Engineer: The target is the Tdi1 C-terminal domain-containing protein, a type VI secretion immunity protein from Actinomycetes: MAIGAGSSFGNGIIRIHDAHQSRRAVALIGEVFPEYQGRVIPFAKDWLGRQFAVPTHDGLPTADRILLMEPGSGDAFVVDVTLADLFDQEMVEEPDTFLAADLFAEWRRQYPGRVPADECVGFKVPLFLGGQGEVENLEVSDEEVYWGLFGQLRSQVKG

The starting design is a 64-residue minibinder: MISLKEFKKEFRKIAKKYIKEKGIEINSEDFELALEAIADNYYEMIGGEDYEEKIKKFLEFLFK

Predicted structure:
Amino acid sequence: MAIGAGSSFGNGIIRIHDAHQSRRAVALIGEVFPEYQGRVIPFAKDWLGRQFAVPTHDGLPTADRILLMEPGSGDAFVVDVTLADLFDQEMVEEPDTFLAADLFAEWRRQYPGRVPADECVGFKVPLFLGGQGEVENLEVSDEEVYWGLFGQLRSQVKG
Amino acid sequence: MISLKEFKKEFRKIAKKYIKEKGIEINSEDFELALEAIADNYYEMIGGEDYEEKIKKFLEFLFK
């Protein structure tokens, strides 16, 4: 039940970017993944604030599959789904393969409200610093602060 | 130099052609919105010159 630019899937597990959010996502990606600057076209994000993007090189897609950019782990990886597959009803039926739907359901039981577009559910302790993927390590964060902080921490660990 | 509005119109037209040729049966408003976001970002990336050939190549690679 999408209702235009910036819409989300019904329960908020994924949100499709409007033009403003897409430009903002490019900037956020540059903070955590500077090696990907100019090499991605973000089009959506999930409830954990992860970015879905088309990987590019010299203005052309490098794969027909999508890239999932995850500040919590400091990793970006190609998901074995095409752009069209992401919007297929079968993918909605198996969301836990990459959307952490069980964790989202647990989170929503404790915090039933929607997360605003400029916020995300982020990790208190980054996964790359030993944080666990569990509700006790989750909190609502300002999206720009979250990506900026995790980018700073990632650069200290990986550099 | 093509406007963003006309660029997105051309992008959408060519994308529908490739979707049809690939037998993709997604009749989803969400899918179309994702393509809109991609087109917006791509326009900013290439700056509007030689747009028709660039759109064709981009979509050919995206839906290969």

Where does it sit?

Analyst: Its second helix lies across a largely hydrophobic target surface formed by Ile16, Ile41, Phe43, Val54, Leu83 and Phe87. Its third helix meets the target loop carrying Leu60 and Pro61. All structures and outcomes here are computed predictions, untested by experiment.

Engineer: Take that as the baseline, with each step mutating the best binder so far. Does Asn41→His improve affinity?

Analyst: No, predicted affinity drops sharply. Histidine keeps asparagine's hydrogen bond to target Ser22 and its contact with target Ile41, and also reaches target Val26. Binder Ala37, however, loses target His17. The ring may be too bulky to let the helix settle, though the contacts alone hardly explain so large a drop.

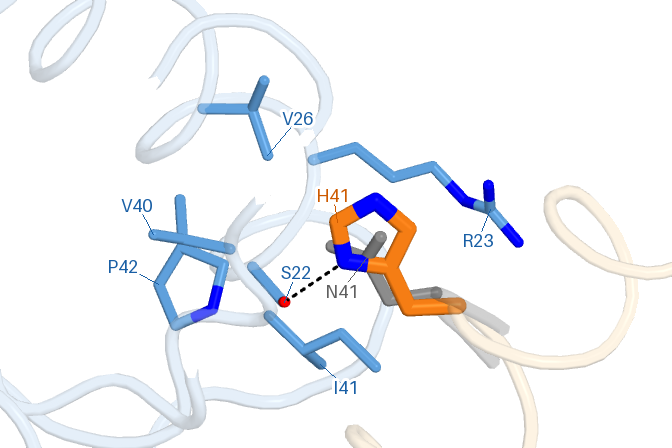
Asn41→His near target Ser22, Val26 and Ile41, with the old side chain gray, the new one orange and target residues blue. These views use one predicted model apiece and draw its polar contacts as dashes; only those that persist from model to model count as bonds in the text.

Engineer: How would Ala34→Tyr change the interaction?

Analyst: It is predicted to weaken it greatly. Alanine rests against target Phe87, while the tyrosine variant has no reliable placement. Probably the helix lies too close to the target here to admit an aromatic ring.

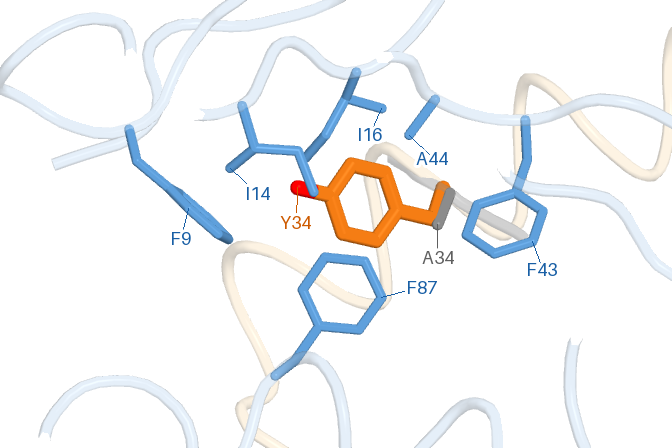
Ala34→Tyr, overlaid on the baseline pose, near target Ile16, Phe43 and Phe87.

Engineer: Does Lys57→Gly compromise recognition?

Analyst: No, predicted recognition is about the same. Lysine lies against target Leu60, which glycine only grazes, while binder Phe61 picks up target Thr62 and Ala63. The lysine contact seems dispensable, but with no gain the baseline stays.

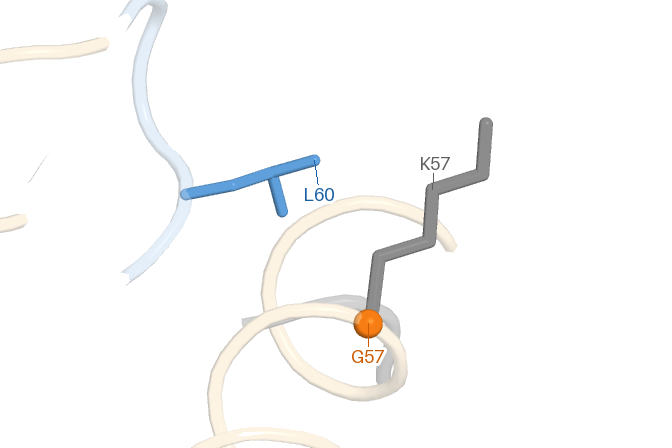
Lys57→Gly beside target Leu60.

Engineer: Can I order Ile38→Lys/Lys64→Leu without worrying about losing binding?

Analyst: No, binding is expected to fall steeply, and the modelled pose becomes uncertain. In the baseline, binder Ile38 nestles among target Ile41, Phe43, Val54 and Leu83, and binder Lys64 touches target Asp64. Burying a charge in that hydrophobic cluster is the likelier problem, but the two mutations can't be separated.

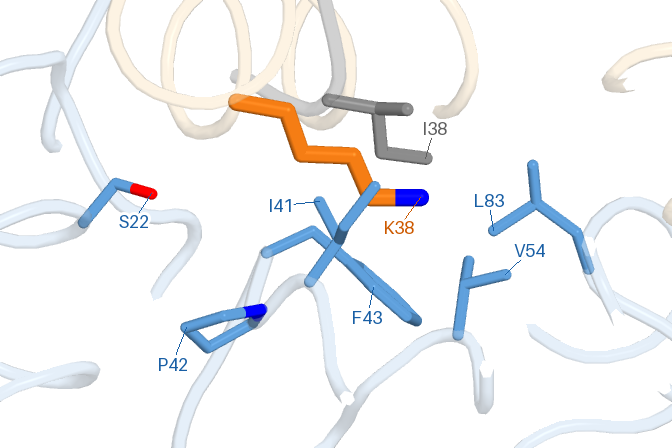
Ile38→Lys, overlaid on the baseline pose, among target Ile41, Phe43, Val54 and Leu83.

Engineer: Does Phe58→Trp raise affinity?

Analyst: No, predicted affinity is far lower. Phenylalanine fits against target Ile41 and Pro61, whereas tryptophan leaves no dependable pose. Both are aromatic, so this space probably selects for shape as well as hydrophobicity.

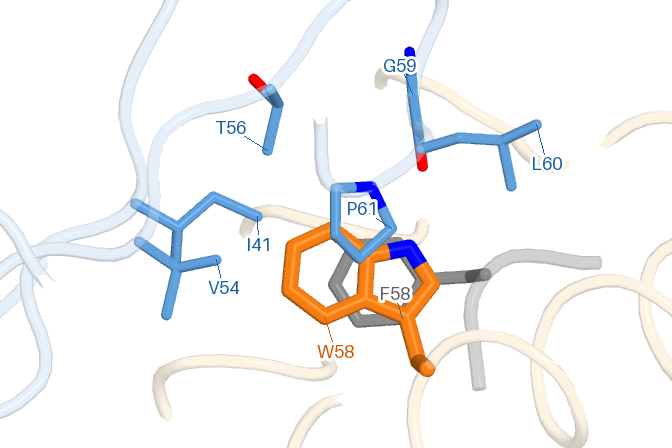
Phe58→Trp near target Ile41, Val54 and Pro61.

Engineer: What would Glu29→Leu/Tyr42→His do to the interaction?

Analyst: It would weaken it severely, by the prediction. Binder Glu29 touches target Ala2, and binder Tyr42 leans on target Ile41 and Gly59, hydrogen bonding to the glycine's backbone. The variant can't be placed with confidence. The shorter histidine may fail to replace tyrosine, but either mutation could be responsible.

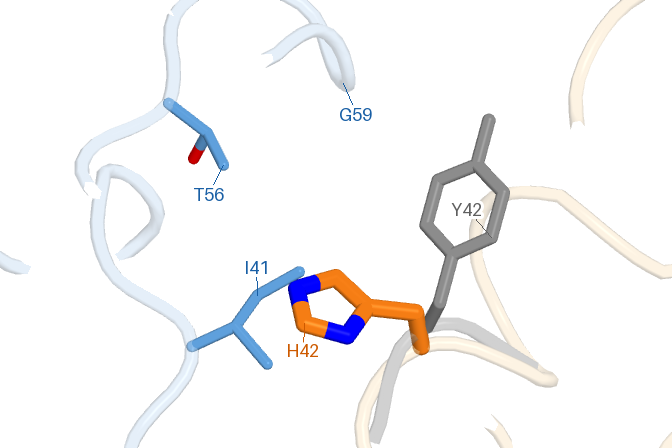
Tyr42→His, overlaid on the baseline pose, near target Ile41, Thr56 and Gly59.

Engineer: Does recognition suffer with Ala37→Asp?

Analyst: Yes, predicted recognition suffers badly. Alanine tucks against target His17 and Phe43, but aspartate meets target Asp18 instead. The binder shifts: its Asp30 leaves target Ile16 and Phe87, and its Ile38 leaves target Ile41. New contacts along the third helix don't compensate. A carboxylate likely suits neither the snug spot nor the acidic neighbor.

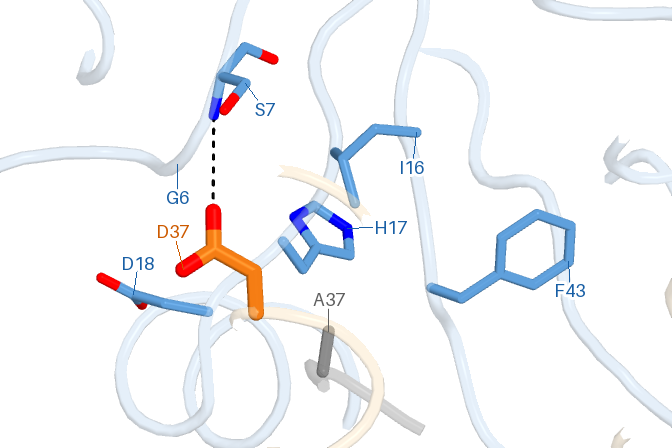
Ala37→Asp near target His17, Asp18 and Phe43.

Engineer: Is Ile26→Lys safe to order?

Analyst: Yes, predicted binding holds steady. Isoleucine, in a binder loop, contacts target Phe87 and Asp88. Lysine merely brushes Asp88, with no salt bridge despite the opposite charges. This position appears to contribute little, and the baseline is unchanged.

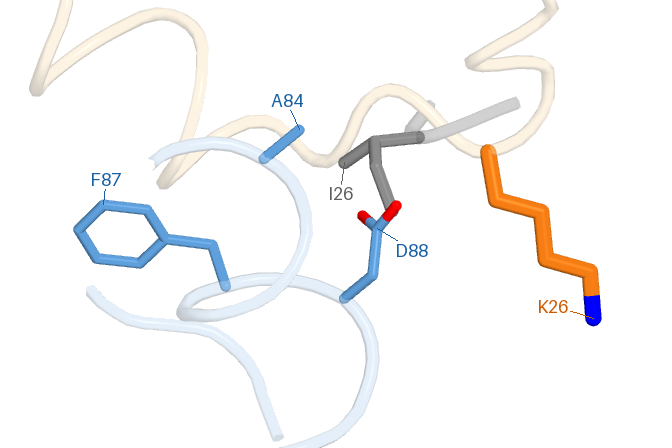
Ile26→Lys near target Ala84, Phe87 and Asp88.

Engineer: Is affinity any better with Ile24→Trp?

Analyst: No, predicted affinity is steady, so isoleucine stays. Both side chains touch only target Ala84. This loop position seems to have room for a large ring but nothing more for it to grip.

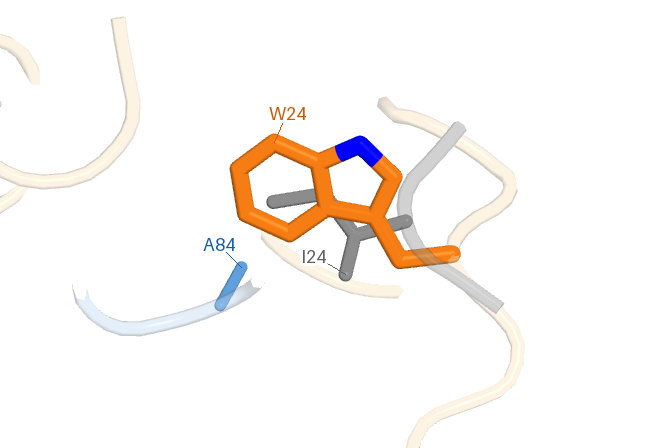
Ile24→Trp beside target Ala84.

Engineer: How would Glu29→Trp/Asp40→Leu affect the interaction?

Analyst: It is expected to weaken it greatly. Binder Glu29 and Asp40 lie against target Ala2 and Ala19 respectively, and replacing them leaves no trustworthy pose. These spots may prefer polar side chains, though neither mutation is isolated.

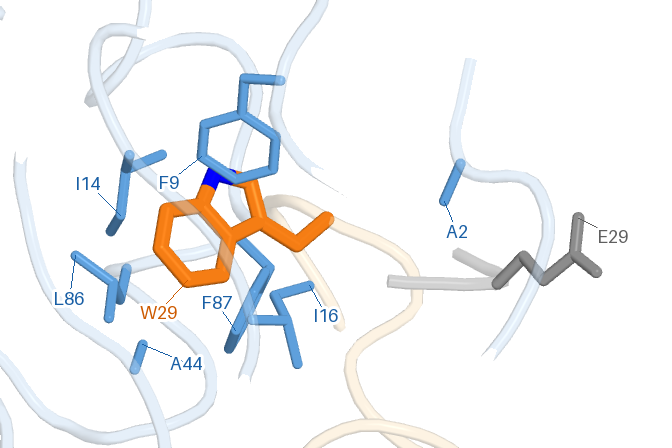
Glu29→Trp, overlaid on the baseline pose, near target Ala2, Phe9 and Phe87.

Engineer: Does Asp30→Met compromise recognition?

Analyst: No, predicted recognition improves. Aspartate holds a charge against target Ile16 and Phe87. Methionine keeps both contacts and adds target Phe9, which binder Glu29 and Leu33 now also reach. A flexible, nonpolar chain plausibly suits this hydrophobic patch better and avoids the cost of stripping water from a carboxylate. Met30 joins the baseline.

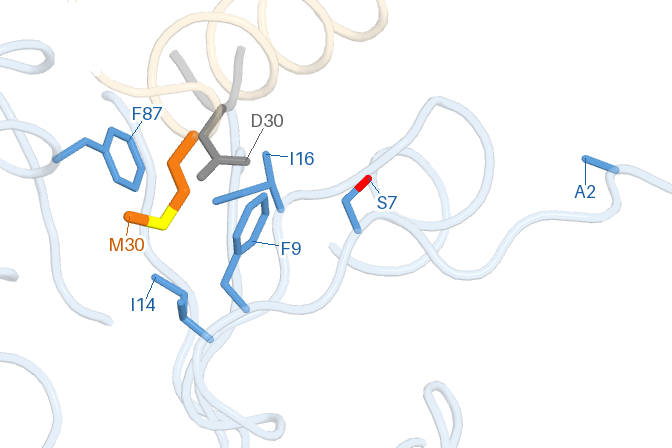
Asp30→Met among target Phe9, Ile16 and Phe87.

Engineer: Can I order Asn41→Gly/Lys64→Arg without risking binding?

Analyst: Yes, binding is predicted to improve, and both mutations carry forward. In this baseline, binder Asn41 contacts only target Ile41, which glycine scarcely reaches. Binder Lys64 just skims target Arg65, whereas arginine hydrogen bonds to the backbone of target Thr62 and, through its own backbone, to target Arg65. Binder Glu44 gains target Arg23 and binder Met45 gains target Thr56, though binder Ile38 loses target Ile41. Less bulk and a new polar anchor could both help; the credit can't be divided.

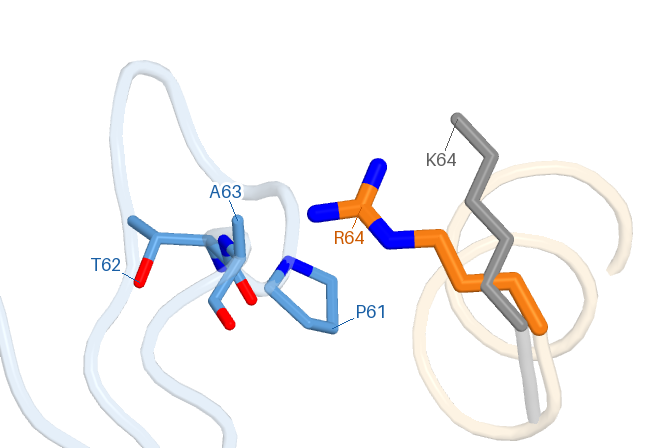
Lys64→Arg near target Pro61, Thr62 and Ala63.

Engineer: Does Gly41→Phe/Tyr42→His improve affinity?

Analyst: No, predicted affinity falls sharply. Phenylalanine extends to target Arg23, Val26 and Ile41, while histidine keeps tyrosine's contact with target Ile41 and adds target Pro61. But the pose moves. Binder Asp40 loses its hydrogen bond to the backbone of target Ala19, and binder Leu35 and Glu44 lose target Leu83 and Arg23. Crowding at binder position 41 would fit the earlier histidine result there, though Tyr42→His may also contribute.

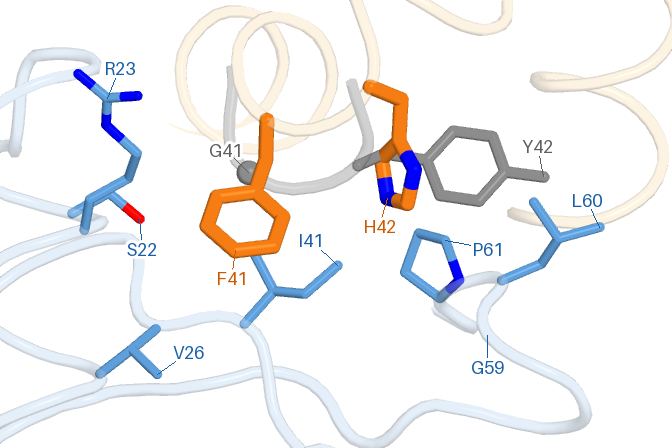
Gly41→Phe/Tyr42→His near target Arg23, Val26, Ile41 and Pro61.

Engineer: How would Leu62→Trp change the interaction?

Analyst: It would weaken it greatly in the model. Tryptophan keeps leucine's contacts with target Val54 and Pro61 and adds target Thr62, Ala63 and Leu83. Farther away, binder Met30 loses target Ile16, binder Phe31 loses target Phe87, and binder Ser28 loses its backbone hydrogen bond to target Asp88. The ring may act as a wedge, gaining local contacts while loosening the other end.

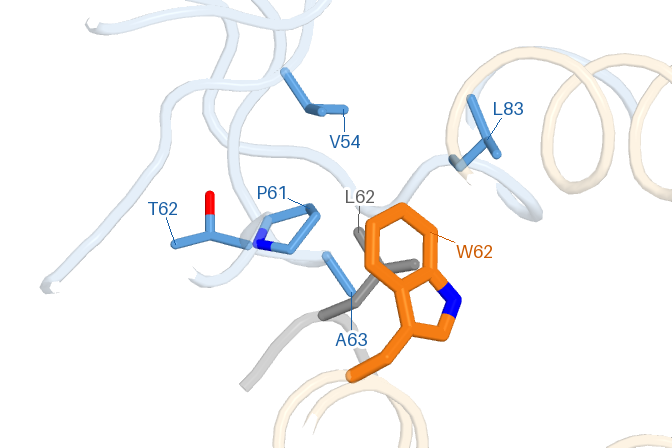
Leu62→Trp among target Val54, Pro61, Thr62, Ala63 and Leu83.

Engineer: Does Met30→Asp/Asp40→Glu impair recognition?

Analyst: Yes, predicted recognition is worse. Glutamate preserves binder Asp40's hydrogen bond and contact with target Ala19. Aspartate at binder position 30 keeps target Phe9 and Phe87 but loses Ile16, and binder Glu29 and Leu33 let go of target Phe9. Given the earlier gain from methionine alone, its removal is the likelier cause.

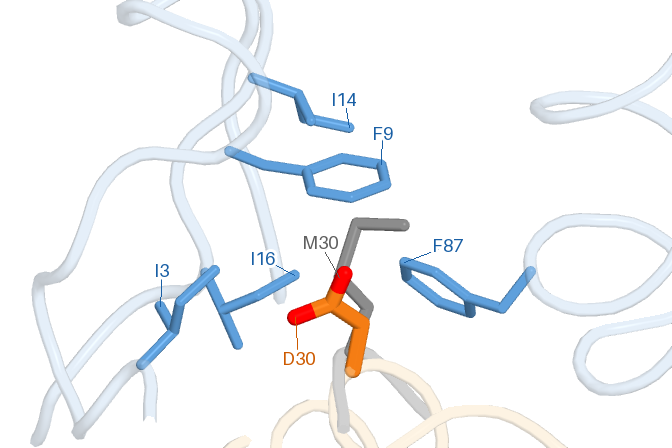
Met30→Asp near target Phe9, Ile16 and Phe87.

Engineer: Can I order Phe61→Lys and still keep binding?

Analyst: Yes, binding is expected to stay level. Phenylalanine covers target Leu60 and Pro61. Lysine retains Pro61, and binder Phe58 takes over Leu60. Lysine's hydrocarbon stem may be enough at this edge, but the baseline keeps phenylalanine.

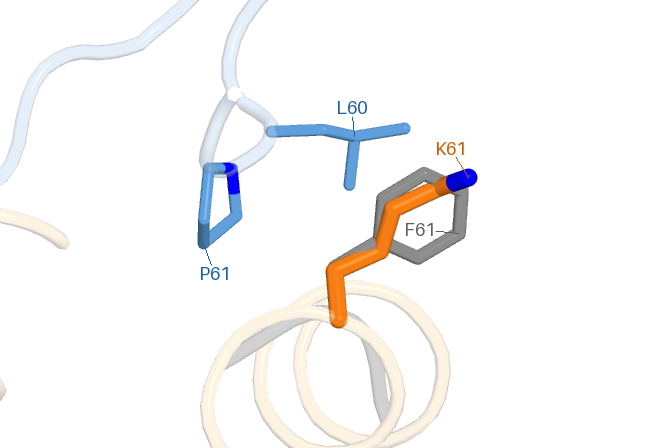
Phe61→Lys beside target Leu60 and Pro61.

Engineer: Does affinity benefit from Tyr42→Arg/Phe58→Leu?

Analyst: No, predicted affinity drops heavily, and no reliable pose emerges. Both original rings rest on target Ile41, with binder Phe58 also meeting target Pro61. Exchanging them for a charged chain and a smaller hydrophobe probably dismantles that packing, though their separate effects are unknown.

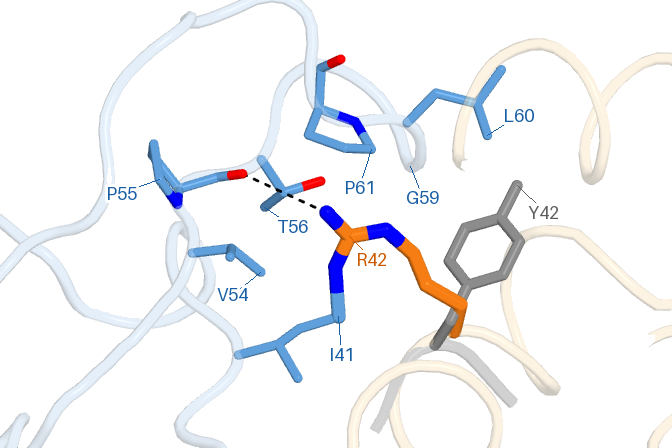
Tyr42→Arg, overlaid with the old side chain, near target Ile41, Gly59 and Pro61.

Engineer: What would Arg64→Phe do to the interaction?

Analyst: It is predicted to weaken it. Arginine hydrogen bonds to target Thr62 and Arg65, while phenylalanine makes no lasting contact and has no side-chain hydrogen bond donor. That suggests arginine does useful work at the binder's tip.

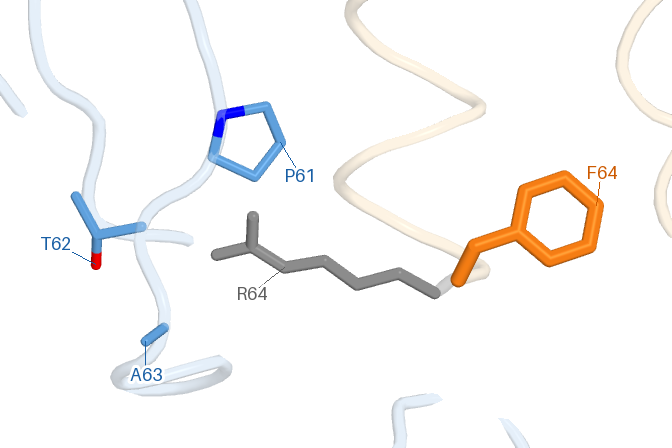
Arg64→Phe near target Pro61, Thr62 and Ala63.

Engineer: Which design comes out best?

Analyst: The one carrying Asp30→Met/Asn41→Gly/Lys64→Arg, predicted to bind far better than the start, with a confidently modelled interface: MISLKEFKKEFRKIAKKYIKEKGIEINSEMFELALEAIADGYYEMIGGEDYEEKIKKFLEFLFR

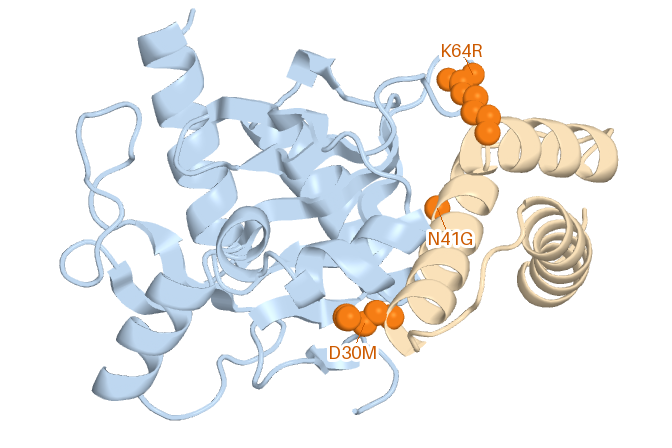
The final complex, with the target pale blue, the binder pale orange and side chains that differ from the start as orange spheres.

Engineer: So what does this target want from a binder?

Analyst: The predictions favor a close-fitting hydrophobic face. Binder Met30 covers target Phe9, Ile16 and Phe87, supported by binder Phe31 and Leu33. Binder Ile38 meets target Phe43, Val54 and Leu83. Binder Tyr42 and Phe58 rest on target Ile41, and binder Leu62 on target Val54 and Pro61. The evidence for Ile38 and Tyr42 comes only from paired mutations.

Small residues are favored where the helix runs close: alanine at binder positions 34 and 37, and probably glycine at 41. Polar contacts finish the edges, with binder Arg64 and Asp40 bonding to the target's backbone and binder Glu44 forming a salt bridge with target Arg23. Binder positions 24, 26, 57 and 61 each tolerate the substitution tried.

The predictions disfavor charge at binder positions 30, 37 and probably 38, rings at 34, 41 and 64, and tryptophan at 58 or 62. Extra contacts from a bigger side chain seem to help only when the rest of the binder stays seated.